The target is a TPR repeat-containing protein from Leptolyngbya, possibly a single domain of it: MNRLEQGCECCQQGEFLTAIAHFDQAIQADPTCATAWNYRGNALSGLKRYAEALRDYDQAVFLKPDYHAAWFNRGAMLTEMAAYGNAIASYDRAIQHKPDPVYLHARASIGIKQQLIFT

The starting binder is an antibody Fv: VH: QVQLQESGPGLVAPSQSLSITCTVSGFSLTDYDVNWVRQPPGKGLEWLGMINWDGNTAYNSALKSRLSISKDNSKSQVFLKMNSLHTDDTARYYCARGGIAALVYWGQGTTLTVSS VL: DIVLTQSPASLSASVGETVTITCRASGNLEGVMAWYQQKQGKSPQLLVYYADFRVDGVPSRFSGSGSGTQYSLKINSLQPDDFGSYYCQHQEYYTVTFGGGTKLEIK

Computed backbone of the complex, before any changes:
């Protein structure tokens, strides 16, 4: 079982620190693997380390600009930070590459949050 | 390697129009946003506007009436046009790649002097 | 429209000193703040984004901090190579705003 598979199993079990250790090794072995950066972001998000997760998602989309899942995850972390304008921009990139109902719902939900804040 | 390079006329008379080209390499304009920033001699950075991956634009509200940004994806070129030039438009003009709420890659800039 | 007020506009400091540059916003930035260094005759270079994330290769003596409307860039143990101008920057959706800049002169 490779480091990515081991890290993903740890995430499924809620063992996020152990998952990060596996993803760290995967990134060290191949720093151009966009998947490893995105998965470490997921583990960091599981620990509520949102700003660090954003950095990893940024690296994932830098390496793979059409990585719709990483764009969506980036938008979710920006939403947790209440950076709603930047979250919408990130969701728009995710939707561009895959018009997934989950992505569309997440984007629409930001509009409701912005209206409540400004009203 | 990601590169951006600006080219422009260097010297233009007042009331004329400016056209500056940003030529990019190492990435596709269908994947990334490009921003324009200027810097008058001895002064700070001023954002002018941007064109995003799908061709939509945003502009500095104070300059919007004079600015137009367009691109040609197949030529890897982004164009900045500015009308009704003043001597205050004398500056170094940069293009920079955006997309993550920061501008990581910058061109070297091209100097525009507006003088009679 | 967000306005960024950067201070001081200029400062002189000796090698080895610690300096702090501040950026105050007219509204809550939600941590979306970047800092740039520009050496004379060069393009700006990104130092920090998301308020406190140092770009790879930037020396650890540079640190960003802040939240809400108040942000800072701190330079510990100032080196001669740190001479230049520093800018804060915020982005909301596609709109970019820069602070007025700080000129740092080494004595």
């Amino acid at each position: 079982m490779n480091r990515l598979e081991q890290g993903c199993e740890c995430c499924q079990q809620g063992e996020f620190l152990t998952a990060i250790a596996h993803f760290d090794q995967a990134i060290q072995a191949d720093p151009t693997c966009a998947t490893a950066w995105n998965y470490r972001g997921n583990a960091l998000s599981g620990l509520k380390r949102y700003a660090e997760a954003l950095r990893d998602y940024d690296q994932a989309v830098f390496l793979k600009p059409d990585y719709h899942a990483a764009w969506f995850n980036r938008g979710a972390m920006l939403t947790e930070m209440a950076a709603y304008g930047n979250a919408i921009a990130s969701y728009d990139r995710a939707i561009q590459h895959k018009p997934d109902p989950v992505y569309l719902h997440a984007r629409a939900s930001i509009g409701i949050k912005q209206q409540l804040i400004f009203t | 390697q990601v590169q951006l390079q600006e080219s422009g006329p260097g010297l233009v008379a007042p009331s004329q129009s400016l056209s500056i080209t940003c030529t990019v390499s190492g990435f596709s304009l269908t994947d990334y946003d490009v921003n324009w920033v200027r810097q008058p001699p001895g002064k700070g950075l001023e954002w002018l506007g941007m064109i995003n991956w799908d061709g939509n634009t945003a502009y500095n509200s104070a300059l919007k009436s004079r600015l137009s940004i367009s691109k040609d994806n197949s030529k890897s070129q982004v164009f900045l046009k500015m009308n009704s030039l003043h001597t205050d438009d004398t500056a170094r003009y940069y293009c920079a790649r955006g997309g993550i709420a920061a501008l990581v890659y910058w061109g070297q800039g091209t100097t525009l002097t507006v003088s009679s | 429209d967000i306005v960024l007020t950067q201070s001081p506009a200029s400062l002189s400091a000796s090698v080895g000193e610690t300096v702090t540059i501040t950026c105050r916003a007219s509204g809550n930035l939600e941590g979306v703040m970047a800092w740039y260094q520009q050496k004379q005759g060069k393009s700006p270079q990104l130092l920090v984004y998301y308020a406190d994330f140092r770009v790879d290769g930037v020396p650890s003596r540079f640190s960003g901090s802040g939240s809400g409307t108040q942000y800072s860039l701190k330079i510990n143990s100032l080196q001669p190579d740190d001479f230049g101008s520093y800018y804060c920057q915020h982005q909301e959706y596609y709109t970019v705003t820069f602070g007025g800049g700080t000129k740092l002169e080494i004595k």

The site is mostly helical. Heavy-chain loops meet target Asp58, Phe62, Pro65, Arg93 and Gln96, while light-chain loops cover the target's Ala51 to Asp58 and Ala82 to Ala89 stretches and reach its Arg74. Residues are numbered sequentially along each chain, not by an antibody scheme.

All structures and binding effects here are predicted by a model, not measured in experiments. Each variant is built on and compared with the best design so far, called the template.

## Variant 1: heavy-chain 101

Heavy-chain A101D is predicted to boost binding. In CDR-H3, Ala101 only grazes target Arg74 and Asn86. Aspartate forms a salt bridge with the arginine and a hydrogen bond with the asparagine, suggesting that this spot suits a polar group. Elsewhere, heavy-chain Tyr32 loses its hydrogen bond to the target Phe62 backbone. This variant becomes the template.

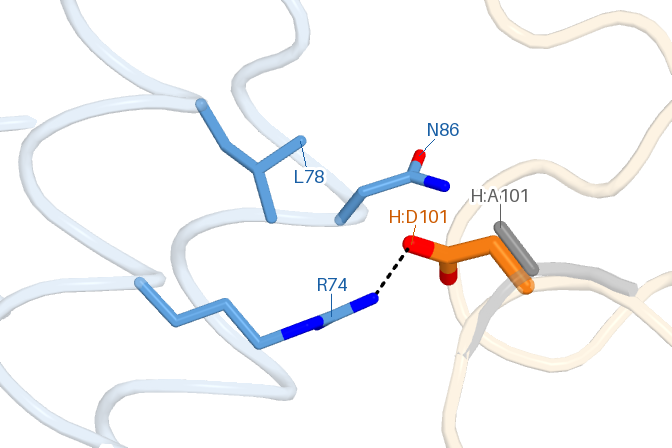
Heavy-chain A101D near target Arg74, Leu78 and Asn86, with the old side chain gray, the new one orange and target residues blue. Here and below, any dashes link polar atoms that lie close in one sampled model; the discussion ignores those that don't recur across predictions.

## Variant 2: heavy-chain 32, light-chain 93

Heavy-chain Y32H with light-chain Y93R ranks about level with the template, which stays. His32, like the tyrosine here, makes only glancing contact. Light-chain Arg93 trades packing on target Ala89 for Ile88, hydrogen-bonds to target Asn86 through backbone, and forms a salt bridge with target Asp92. It also approaches target Arg107, whose like charge may offset these gains.

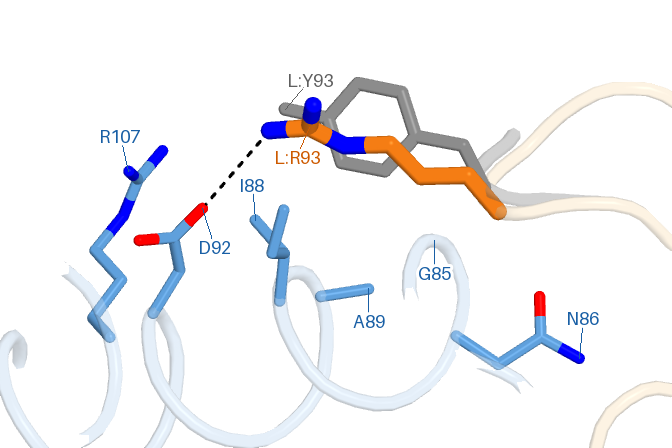
Light-chain Y93R with target Asn86, Ile88, Ala89, Asp92 and Arg107.

## Variant 3: heavy-chain 97 and 99

Heavy-chain R97M plus G99Q gives a better predicted binder. In CDR-H3, Met97 gives up the arginine's faint contact with target Phe62, while Gln99 brushes that ring instead of target Trp71 and Arg74. The pose shifts, and heavy-chain Asp101 loses its hydrogen bond to target Asn86. These contacts do not explain the gain, and neither mutation can be credited alone. Both carry forward.

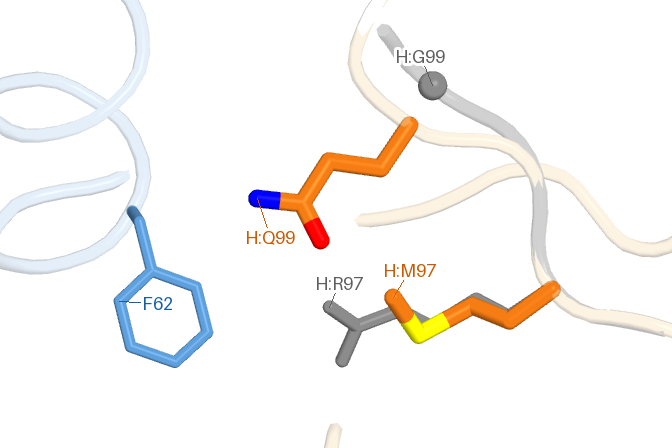
Heavy-chain R97M and G99Q near target Phe62, with the old binder laid onto the new pose.

## Variant 4: heavy-chain 53

With heavy-chain W53E, the design ranks far lower. Trp53 in CDR-H2 lies against target Arg93 and Gln96. Glutamate makes a salt bridge with Arg93 but leaves Gln96, the pose moves, and light-chain Tyr50 loses its hydrogen bond to target Asp58. An exposed charge pair is apparently a poor substitute for a broad aromatic face. Trp53 stays.

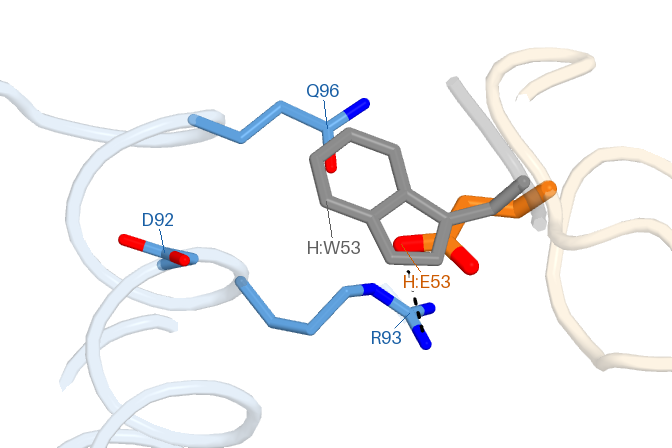
Heavy-chain W53E with target Asp92, Arg93 and Gln96.

## Variant 5: light-chain 32

Light-chain V32E is predicted to diminish binding sharply. Val32 in CDR-L1 sits lightly against target Ala83 and Asn86. Glutamate packs against Asn86 and hydrogen-bonds to it, while light-chain Glu30 slips off target Ala83. Stripping water from a carboxylate may cost more than the new bond returns, so the template keeps valine.

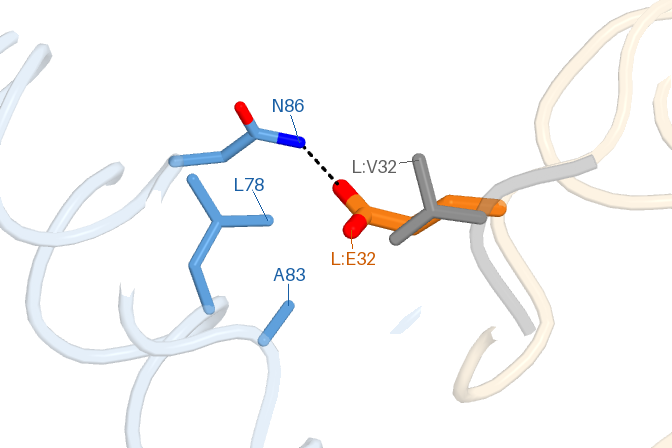
Light-chain V32E with target Leu78, Ala83 and Asn86.

## Variant 6: heavy-chain 54, light-chain 30

The pairing of heavy-chain D54N and light-chain E30N ranks higher. Heavy-chain position 54 has no lasting target contact before or after. Light-chain Asn30 preserves the packing on target Ala82 and Ala83 and adds a hydrogen bond to the Ala82 backbone, plausibly because an amide can donate where a carboxylate cannot. Each mutation also removes a negative charge, and their effects are not separated. Both join the template.

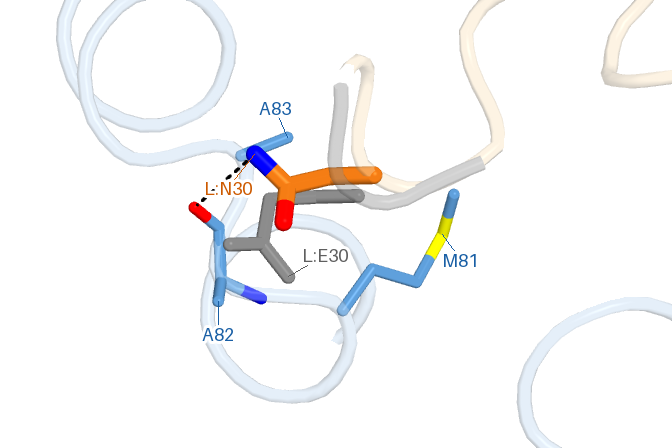
Light-chain E30N with target Met81, Ala82 and Ala83.

## Variant 7: heavy-chain 53, light-chain 32

Combining heavy-chain W53F with light-chain V32E makes a much poorer predicted binder. Phe53 still rests on target Arg93 and Gln96, and Glu32 again hydrogen-bonds to target Asn86. Heavy-chain Asp33 even gains a salt bridge with target Arg93. The contacts hardly suggest a loss, though the outcome echoes V32E alone. Neither mutation is kept.

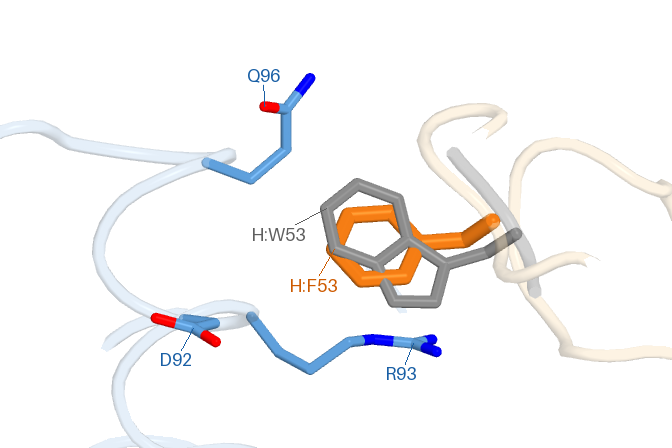
Heavy-chain W53F with target Asp92, Arg93 and Gln96.

## Variant 8: light-chain 32 and 50

Light-chain V32Y and Y50L together rank well below the template. Tyr50 in CDR-L2 packs on target Leu54 and hydrogen-bonds to target Asp58 and Arg74. Leu50 has no hydroxyl for those bonds, and the new Tyr32 takes them over in a shifted pose. Heavy-chain Asp101 loses its salt bridge, and heavy-chain Asp31 leaves target Pro65. Moving the tyrosine seems to unsettle the wider interface, and the template stands.

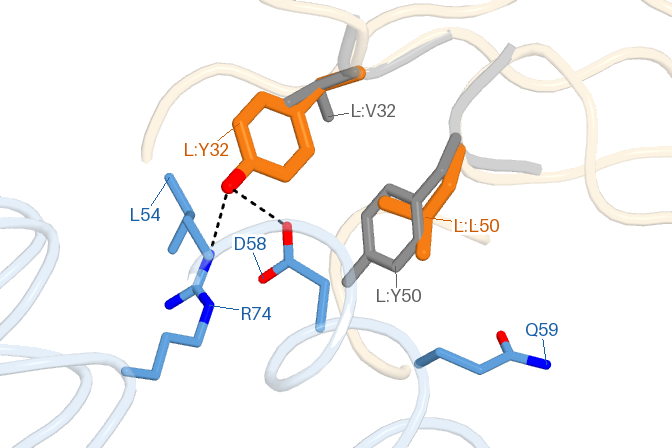
Light-chain V32Y and Y50L with target Leu54, Asp58, Gln59 and Arg74, the old binder laid onto the new pose.

## Variant 9: light-chain 32 and 50

Predicted binding falls steeply with light-chain V32D and Y50I. Asp32 hydrogen-bonds to target Asn86. Ile50 packs on target Leu54 and Arg55 but lacks the tyrosine's bonds to target Asp58 and Arg74, and light-chain Phe53 comes off target Ala51. The added carboxylate, the missing hydroxyl or both could be responsible. The pair is dropped.

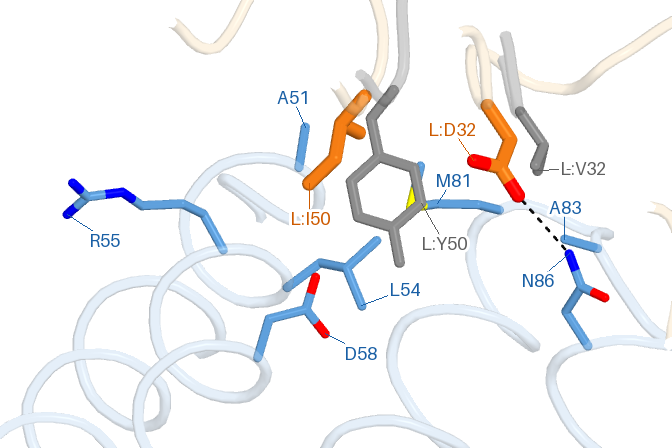
Light-chain V32D and Y50I with target Leu54, Arg55, Asp58 and Asn86.

## Variant 10: heavy-chain 53

On its own, heavy-chain W53F ranks lower. Phenylalanine retains the contacts with target Arg93 and Gln96 and adds Asp92, so no missing partner explains the loss. Tryptophan's larger ring may simply cover these long side chains better, and it is retained. The drop is smaller than in variant 7, on the same template, implicating light-chain V32E in the extra loss there.

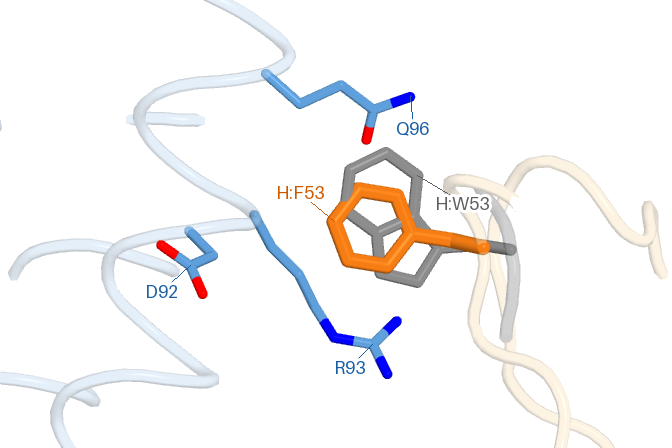
Heavy-chain W53F beside target Asp92, Arg93 and Gln96.

## Variant 11: heavy-chain 32 and 101

Heavy-chain Y32F with D101S is a better predicted binder. Phe32 in CDR-H1 keeps its ring against target Phe62 and Pro65, without the tyrosine's hydrogen bond to the Phe62 backbone. Ser101 gives up the salt bridge and only skims target Arg74 and Asn86, and light-chain Tyr50 loses its bond to Arg74. Lost bonds do not explain a gain, but serine may supply the polarity alanine lacked at less desolvation cost than aspartate. Both mutations enter the template, with their separate effects unknown.

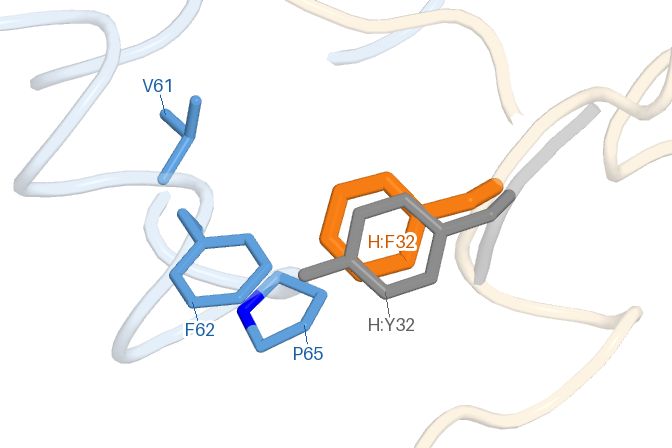
Heavy-chain Y32F with target Val61, Phe62 and Pro65.

## Variant 12: light-chain 32

On the new template, light-chain V32E is predicted to diminish binding. Glutamate again replaces valine's light touch with packing and a hydrogen bond at target Asn86. The penalty is milder than in variant 5, perhaps because the binder now has fewer acidic residues in this region. Valine remains.

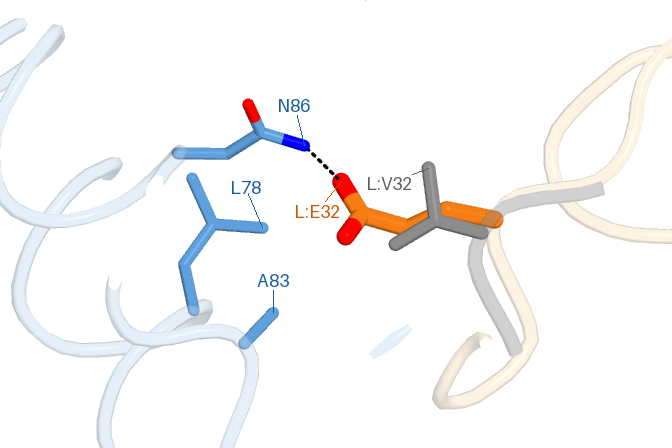
Light-chain V32E beside target Leu78, Ala83 and Asn86.

## Variant 13: heavy-chain 53, light-chain 91

Heavy-chain W53F alongside light-chain Q91N ranks lower and is set aside. Phe53 keeps tryptophan's target partners, Arg93 and Gln96. In CDR-L3, Asn91 keeps the backbone hydrogen bond to target Asn86 despite its shorter side chain. Since W53F already lost ground alone, the result says little about Q91N.

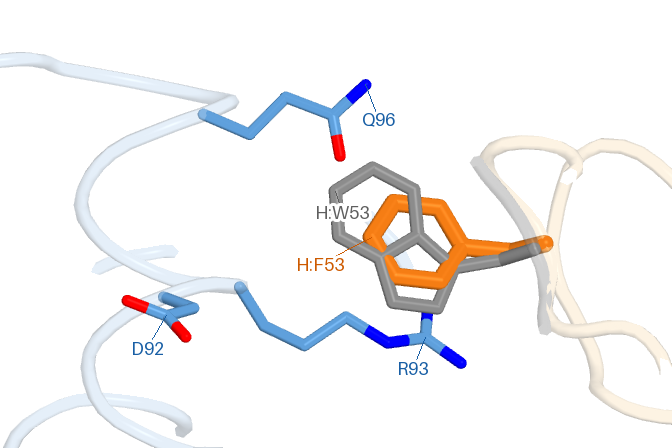
Heavy-chain W53F near target Asp92, Arg93 and Gln96.

## Variant 14: heavy-chain 31 and 100

Heavy-chain D31M and I100Q yield a poorer predicted binder. Met31, like aspartate, packs on target Pro65 and forms a backbone hydrogen bond with target Arg93. Gln100, like isoleucine, lies against target Asp58. With the same partners throughout, the contacts leave the decline unexplained. The template is unchanged.

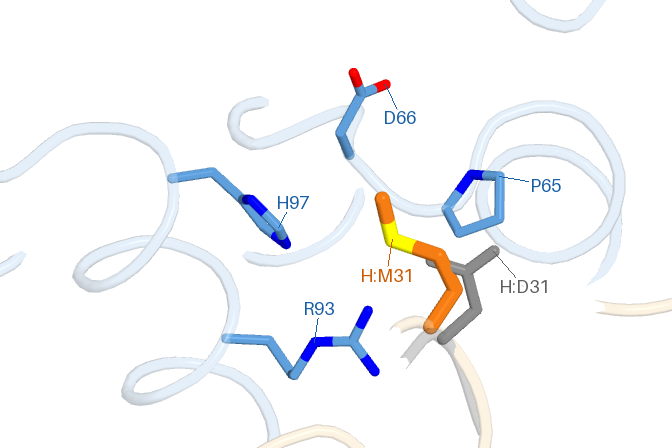
Heavy-chain D31M with target Pro65, Asp66, Arg93 and His97.

## Variant 15: heavy-chain 32, light-chain 30

Heavy-chain F32Y with light-chain N30E, restoring two starting residues, ranks lower. Tyr32 regains the hydrogen bond to the target Phe62 backbone but no longer packs on that residue. Glu30 loses the bond to the target Ala82 backbone, and light-chain Phe53 leaves target Glu52. This supports Phe32 and Asn30 as a pair, and both stay.

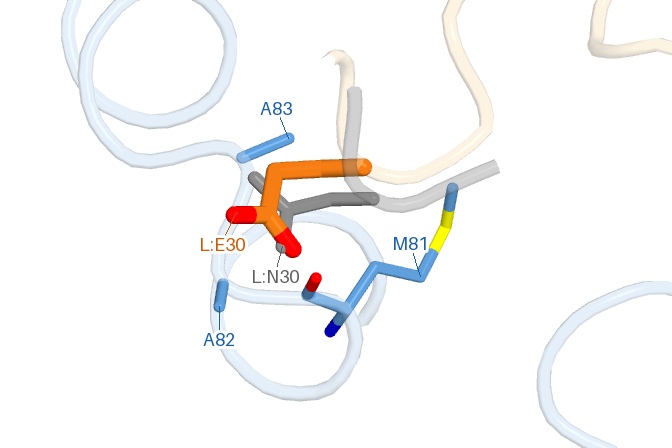
Light-chain N30E with target Met81, Ala82 and Ala83.

## What the target wants

The best design is variant 11, which ranks far above the start and has a confidently predicted interface. It carries heavy-chain Y32F, D54N, R97M, G99Q and A101S, and light-chain E30N.

Its sequence is: VH: QVQLQESGPGLVAPSQSLSITCTVSGFSLTDFDVNWVRQPPGKGLEWLGMINWNGNTAYNSALKSRLSISKDNSKSQVFLKMNSLHTDDTARYYCAMGQISALVYWGQGTTLTVSS VL: DIVLTQSPASLSASVGETVTITCRASGNLNGVMAWYQQKQGKSPQLLVYYADFRVDGVPSRFSGSGSGTQYSLKINSLQPDDFGSYYCQHQEYYTVTFGGGTKLEIK

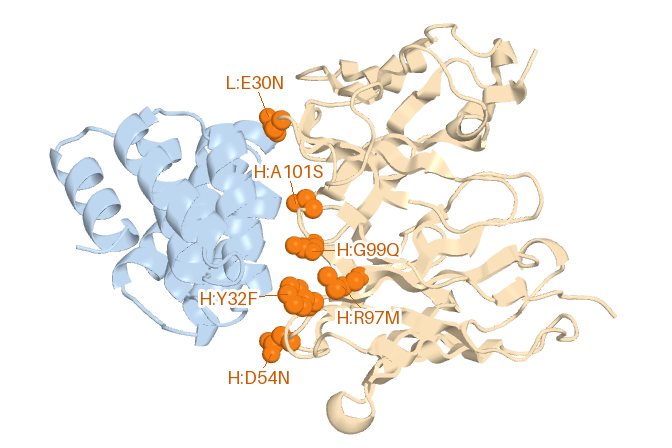
The final complex, with the target pale blue, the binder pale orange and side chains that differ from the start as orange spheres.

In the heavy chain, the predictions favor tryptophan at 53, spanning target Arg93 and Gln96, and uncharged packing around target Phe62 from Phe32, Met97 and Gln99. Asp31 on target Pro65 and Ile100 on target Asp58 are preferred to the pair tried in their place. Position 101 appears to suit a small polar residue, with no need for a salt bridge.

In the light chain, they favor an amide at 30 for the target Ala82 backbone and small, nonpolar valine at 32. Tyr50 offers a ring for target Leu54 and a hydroxyl for target Asp58, though it was only ever replaced together with Val32. Tyr49 and Phe53 cover target Arg55, while Gln91 and Tyr93 make backbone hydrogen bonds with target Asn86.

The predictions argue against shrinking heavy-chain Trp53, placing an acid at light-chain 32, or exchanging light-chain Val32 and Tyr50 together. They also caution against trading a good fit for a new salt bridge or hydrogen bond, since several variants gain one and still rank lower.